Client: The target is competence protein ComG from Pontibacillus.

Target sequence: MFLFFNASLLQLQTGQKLTTNEKEQLHLETLFQMGNATLQQEANALQENDEKTYRFPYGTVTVEYVILASNDIQAQFTMVTSEGSKKIVNRKIYVDP

Starting binder: MSKEEILKYILVLEIIAYELKEKAENINPAVRKLLRLILEAVKSIKEDDSEEEIKEIYEELQDILEEIMEALAAEQ

This is the structural model for those sequences.
């Protein structure tokens, strides 16, 4: 019994190997968070409805945005990983006066 | 709602967005772009997306539609 428990503990210590799908989902989420944070830093300076592309270590984020009458921003983030996984996320970004 | 029911409503939104984008005269450029964002989000839906992923997309589309409706109402 102890030998089987030790083998299980060793497997846990070496870490569980993420599936390819789980790795790609993590990369897509990370790309989104980085792209969202970058756009929020620029939000007060945006003056025209436009498109931006941000390049990160795991892939790219293309952001197409619309400046609303409230001066908030409706943004569509398109994340593409280096492996080719793609996801689109739409978010409203609230801009402080 | 089930995944199938949500996809039915998304299809209706796609049809409406396409018709407005293609046929509305003098449409506000911001509204035209918001309509295009709806169409791009619908095209991103994959067959193997989960019910929760489809529901999130639907909620995002409803938010965009609300912004469109507010912009159109302001033009009246």
């Amino acid at each position: 019994m102890f030998l089987f428990f030790n083998a299980s503990l060793l497997q846990l210590q070496t870490g569980q190997k993420l599936t390819t799908n789980e790795k790609e989902q993590l990369h897509l989420e990370t790309l989104f968070q980085m792209g969202n944070a970058t756009l929020q830093q620029e939000a007060n300076a945006l003056q025209e409805n436009d498109e931006k592309t941000y390049r990160f270590p795991y892939g790219t984020v293309t952001v197409e945005y619309v400046i609303l009458a409230s001066n908030d921003i409706q943004a569509q983030f398109t994340m593409v990983t280096s492996e080719g996984s793609k996801k689109i996320v739409n978010r409203k970004i609230y801009v402080d006066p | 709602m089930s995944k199938e029911e949500i996809l039915k409503y998304i299809l209706v939104l796609e049809i409406i967005a396409y018709e407005l984008k293609e046929k509305a005269e003098n449409i506000n450029p911001a509204v035209r772009k918001l309509l295009r964002l709806i169409l791009e989000a619908v095209k991103s839906i994959k067959e193997d997306d989960s019910e929760e992923e489809i529901k999130e997309i639907y909620e995002e589309l409803q938010d965009i539609l609300e912004e469109i409706m507010e912009a159109l109402a302001a033009e009246q």

Consultant: All structures and outcomes here are computed predictions, untested by experiment.

Client: What does E67M do to the binder in the first trial?

Consultant: It scores far below the start. On the binder's third helix, Glu67 rests against target Leu68 and forms a salt bridge with target Lys92. Methionine cannot pair with that charge, which may be why no reliable binding arrangement emerges.

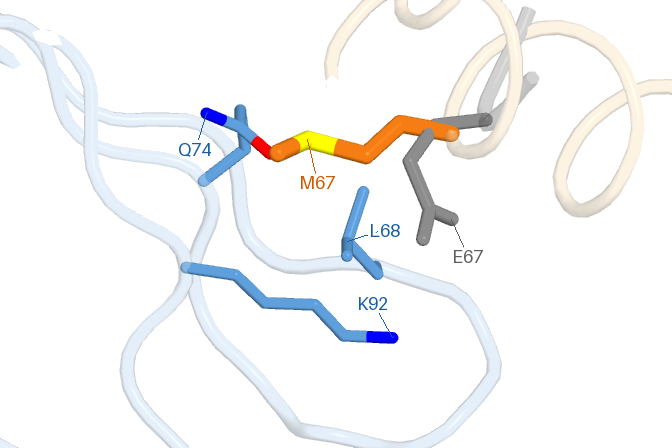
E67M overlaid on the earlier pose near Leu68, Gln74 and Lys92, with the old side chain gray, the new one orange and target residues blue. These views use one predicted model apiece and draw its polar contacts as dashes; the description keeps to bonds found in a majority of the models.

Client: And L37F, on the second helix?

Consultant: It ranks far higher and becomes the running best. Leucine touches target Glu64 and Gln76. Phenylalanine keeps those contacts, including a backbone hydrogen bond to Gln76, and adds Tyr65, Val66, Gln74 and Ala75. The ring's broad coverage of these strands apparently outweighs hydrogen bonds lost by binder Lys33 and Glu60.

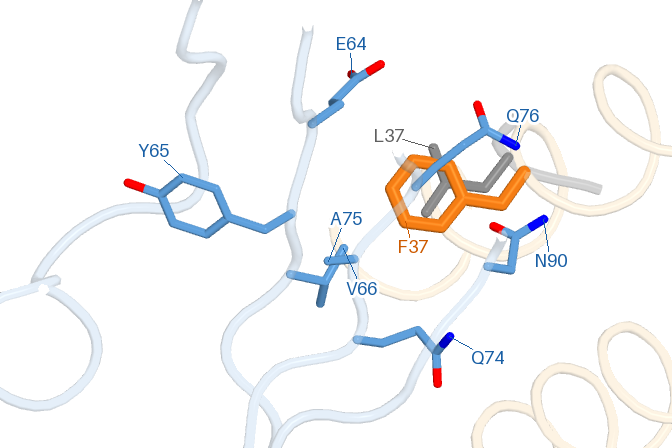
L37F with target Glu64 to Val66 and Gln74 to Gln76.

Client: How does E60Q+E67D fare?

Consultant: The pair is predicted to be beneficial and is kept. On the third helix, Gln60 gives up the salt bridge to target Arg91 but still holds Asn90's backbone. The shorter Asp67 retains target Leu68 and Lys92 and adds a hydrogen bond to Gln74, while binder Asp63 now engages Gln74 and Lys92 too. That polar network may help, though neither edit is tested alone.

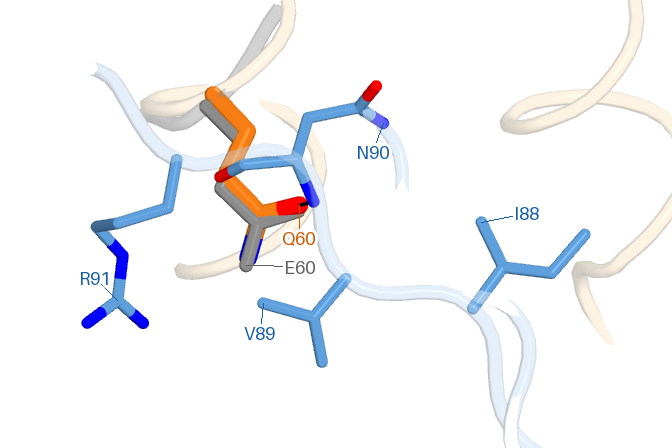
E60Q with target Ile88 to Arg91.

Client: What about A30E+F37S?

Consultant: It ranks far lower, without a dependable pose. Ala30, on the second helix, only grazes target Asn49 and Val66. Removing the Phe37 ring is a plausible cause, but the added acid could also contribute.

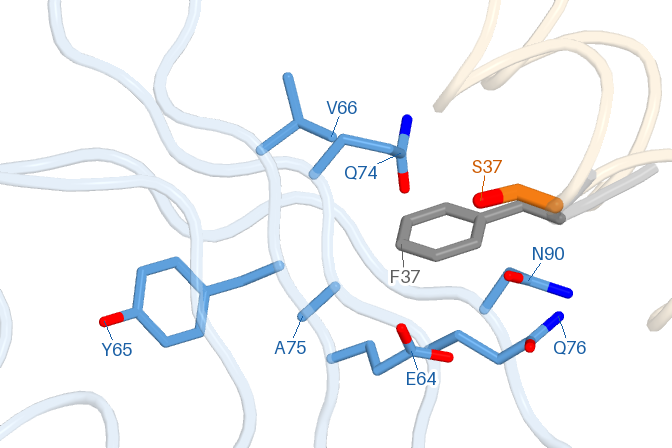
F37S overlaid on the earlier pose, near target Val66, Gln74 and Gln76.

Client: And L61I?

Consultant: It is predicted to be neutral, so Leu61 stays. Neither side chain at this third-helix position makes lasting contact with the target.

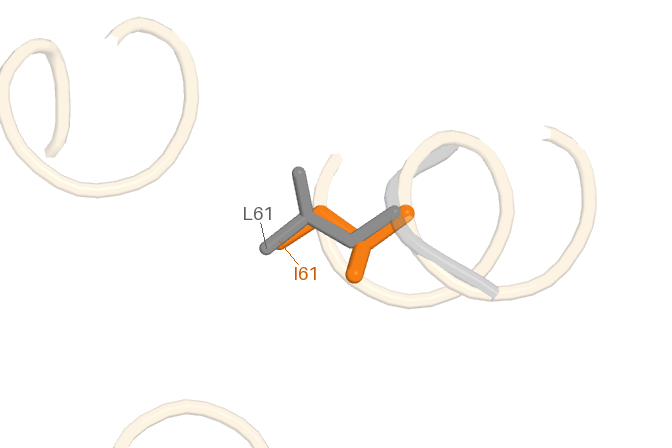
L61I, with no target residue near enough to draw.

Client: What comes of K33P?

Consultant: It is expected to reduce affinity. Proline still touches target Val66, as lysine does, though binder Phe37 loses target Tyr65. Proline lacks a backbone amide hydrogen, so it may distort the second helix.

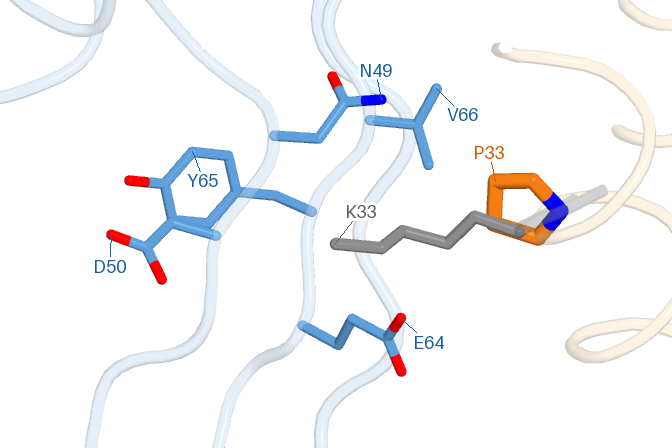
K33P with target Asn49, Asp50 and Glu64 to Val66.

Client: How does F37L+E40M compare?

Consultant: It scores far below the running best. Leu37 retreats to target Glu64 and Gln76, and nearby Met40, like the glutamate it replaces, barely reaches the target. New contacts from binder Lys33 and Gln60 do not compensate. Given the L37F result, losing the ring is the likelier cause.

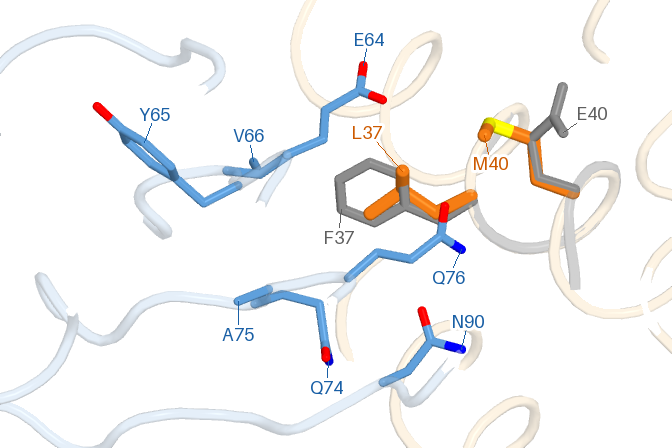
F37L+E40M, with target residues including Glu64, Val66, Gln74 and Gln76.

Client: And E40D+D63Q?

Consultant: The ranking hardly moves, and the pair is not kept. Asp40 sits near the like charge of target Glu64. Gln63 merely leans on target Lys92, losing the salt bridge and the hydrogen bond to Gln74. The contacts look poorer, so they do not explain the tie.

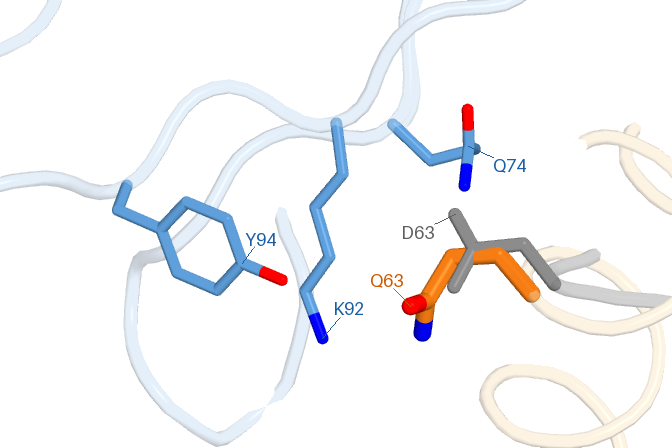
D63Q with target Gln74, Lys92 and Tyr94.

Client: What does Q60Y do?

Consultant: It is predicted to be strongly deleterious. Tyrosine lies against target Asn90 and Arg91 and hydrogen-bonds to Gln74, but loses glutamine's bond to the Asn90 backbone. Binder Ile64 also leaves Asn90, suggesting that the rigid ring disturbs the neighboring fit.

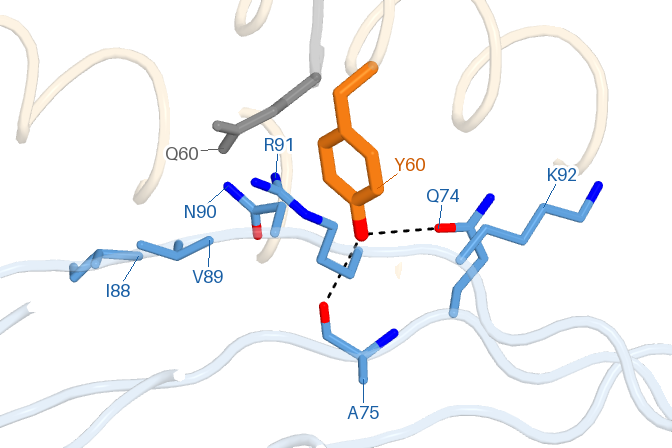
Q60Y with target Gln74, Ala75 and Ile88 to Lys92.

Client: What about A41S?

Consultant: It scores above the running best and replaces it. On the second helix, alanine only skims target Gln76 and Asn90, whereas serine hydrogen-bonds to both. A small hydroxyl seems well suited to these amides. Binder Gln60 also gains a hydrogen bond to Asn90, and Lys33 a salt bridge to target Glu64.

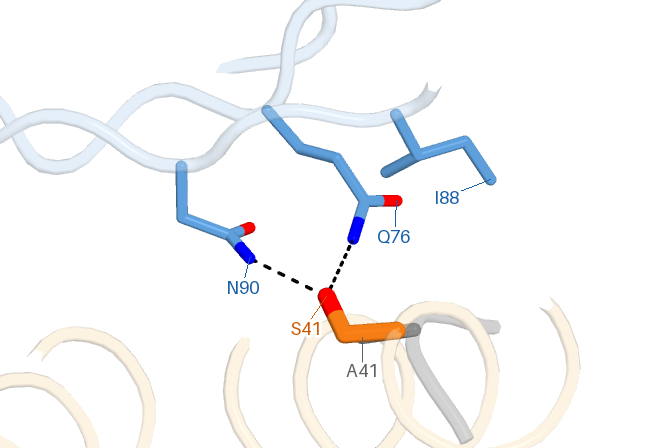
A41S with target Gln76, Ile88 and Asn90.

Client: And E40Q+Q60S?

Consultant: It ranks about level and is set aside. Gln40 stays peripheral, while Ser60 touches target Asn90 without glutamine's hydrogen bonds. Those bonds may be dispensable, or offset by a new one from binder Lys46 to the backbone of target Lys86.

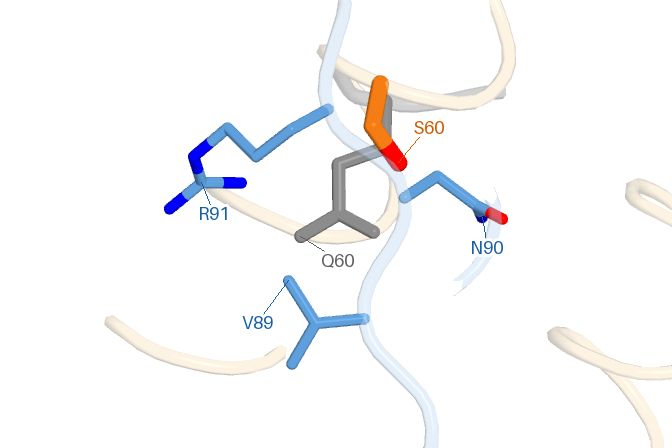
Q60S with target Val89, Asn90 and Arg91.

Client: How about Q60R?

Consultant: It is predicted to be neutral, so Gln60 remains. Arginine barely meets target Asn90 and Arg91, and binder Glu56 picks up a salt bridge to Arg91. Perhaps a flexible chain can move aside where tyrosine cannot.

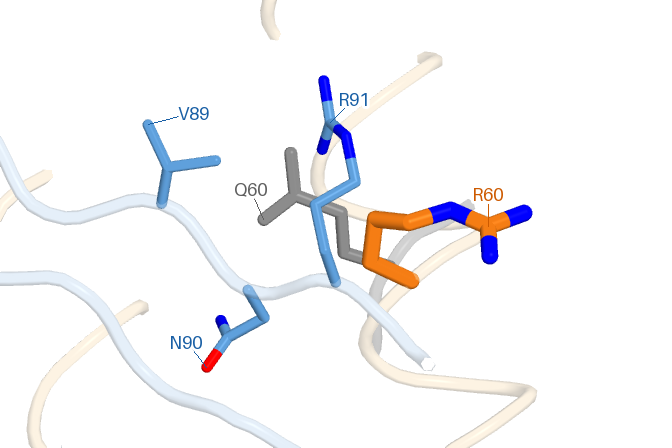
Q60R with target Val89, Asn90 and Arg91.

Client: And K33R?

Consultant: No real change in affinity is expected, and Lys33 stays. Arginine keeps the salt bridge to target Glu64 and the contact with Val66, and also reaches Asn49. Either long, positive side chain appears to serve.

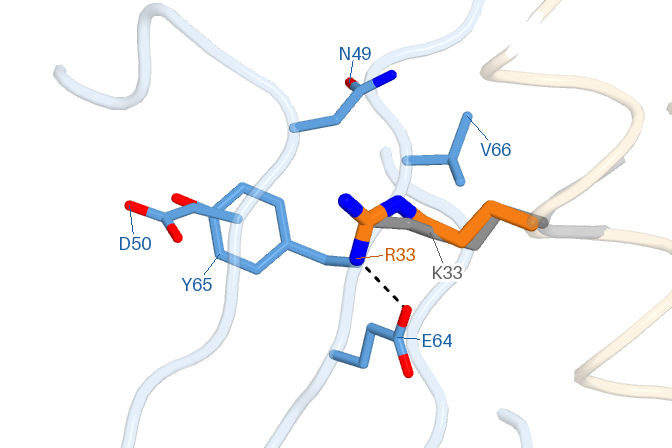
K33R with target Asn49, Asp50 and Glu64 to Val66.

Client: What happens with F37Y+Q60L?

Consultant: It ranks far lower. Tyr37 hydrogen-bonds to the backbone of target Glu64 and Tyr65 but loses Gln74 and Ala75. Leu60 gives up the bonds to target Asn90, and binder Ser41 loses its bond to Gln76. The added hydroxyl may shift the ring, although leucine could share the blame.

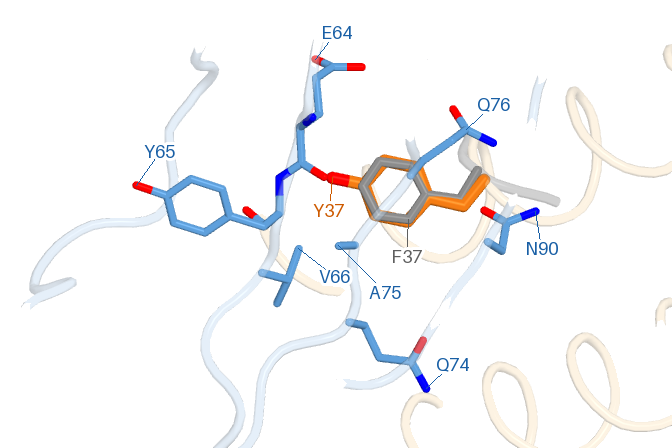
F37Y with target Glu64 to Val66 and Gln74 to Gln76.

Client: And R36P+D67F?

Consultant: It is predicted to be deleterious. Pro36 removes a salt bridge to target Glu64 and may bend the second helix. Phe67 keeps target Leu68 but loses Gln74 and Lys92, as does binder Asp63. Either edit could be responsible.

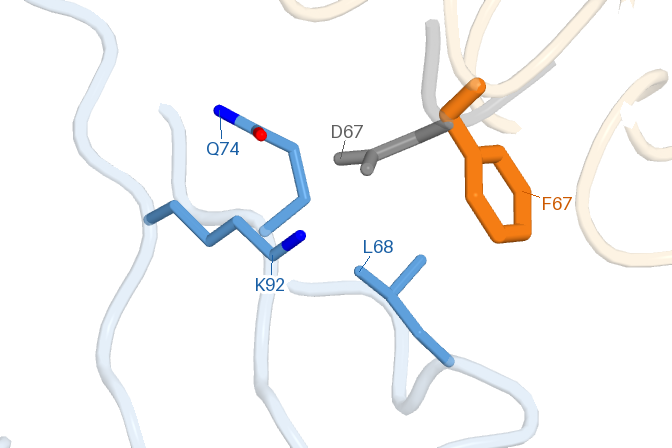
D67F with target Leu68, Gln74 and Lys92.

Client: How does A24Y+A30K fare?

Consultant: It is expected to enhance affinity and is carried forward. Position 24, on the first helix, has no stable target contact either way. Lys30 reaches much farther than alanine, forming a salt bridge with target Glu48, lying against Val66 and hydrogen-bonding to Ile67's backbone. Binder Lys33 trades its bridge to target Glu64 for a bond to Tyr65's backbone. Lys30 is the likelier contributor, but it is not tested alone.

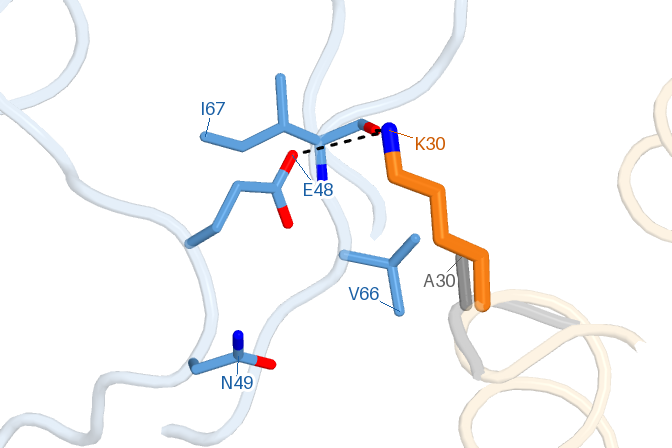
A30K with target Glu48, Asn49, Val66 and Ile67.

Client: Which design is best overall?

Consultant: The one carrying A24Y+A30K+L37F+A41S+E60Q+E67D. It ranks far above the start, with a confidently predicted interface.

Final binder: MSKEEILKYILVLEIIAYELKEKYENINPKVRKLLRFILESVKSIKEDDSEEEIKEIYEQLQDILEDIMEALAAEQ

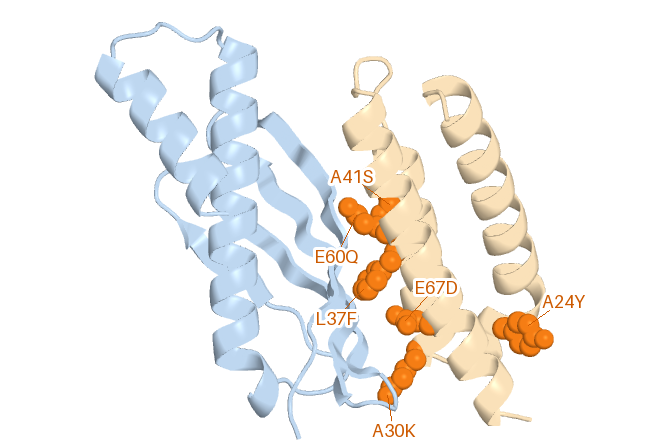
The final complex, with the target pale blue, the binder pale orange and side chains that differ from the start as orange spheres.

Client: So what does this target want from a binder?

Consultant: The predictions favor two helices laid against its strands, anchored by binder Phe37 over target Val66, Gln74 and Gln76. Binder Leu34 and Ile64 add nonpolar contact nearby, and Ser44 meets target Ile88.

Around that anchor, they favor long, positive side chains at binder positions 30, 33 and 36, toward target Glu48, Glu64 and exposed backbone. Position 41 suits a small hydroxyl between target Gln76 and Asn90. Position 67 suits an acid facing target Lys92, supported by Asp63, which seems less essential. Position 60 accepts glutamine, serine or arginine, while the tolerated edits at 40 and 61 offer no gain.

The predictions argue against proline in the second helix, tyrosine at 60, nonpolar replacements at 67, and trading Phe37 for a smaller side chain or, less certainly, for tyrosine.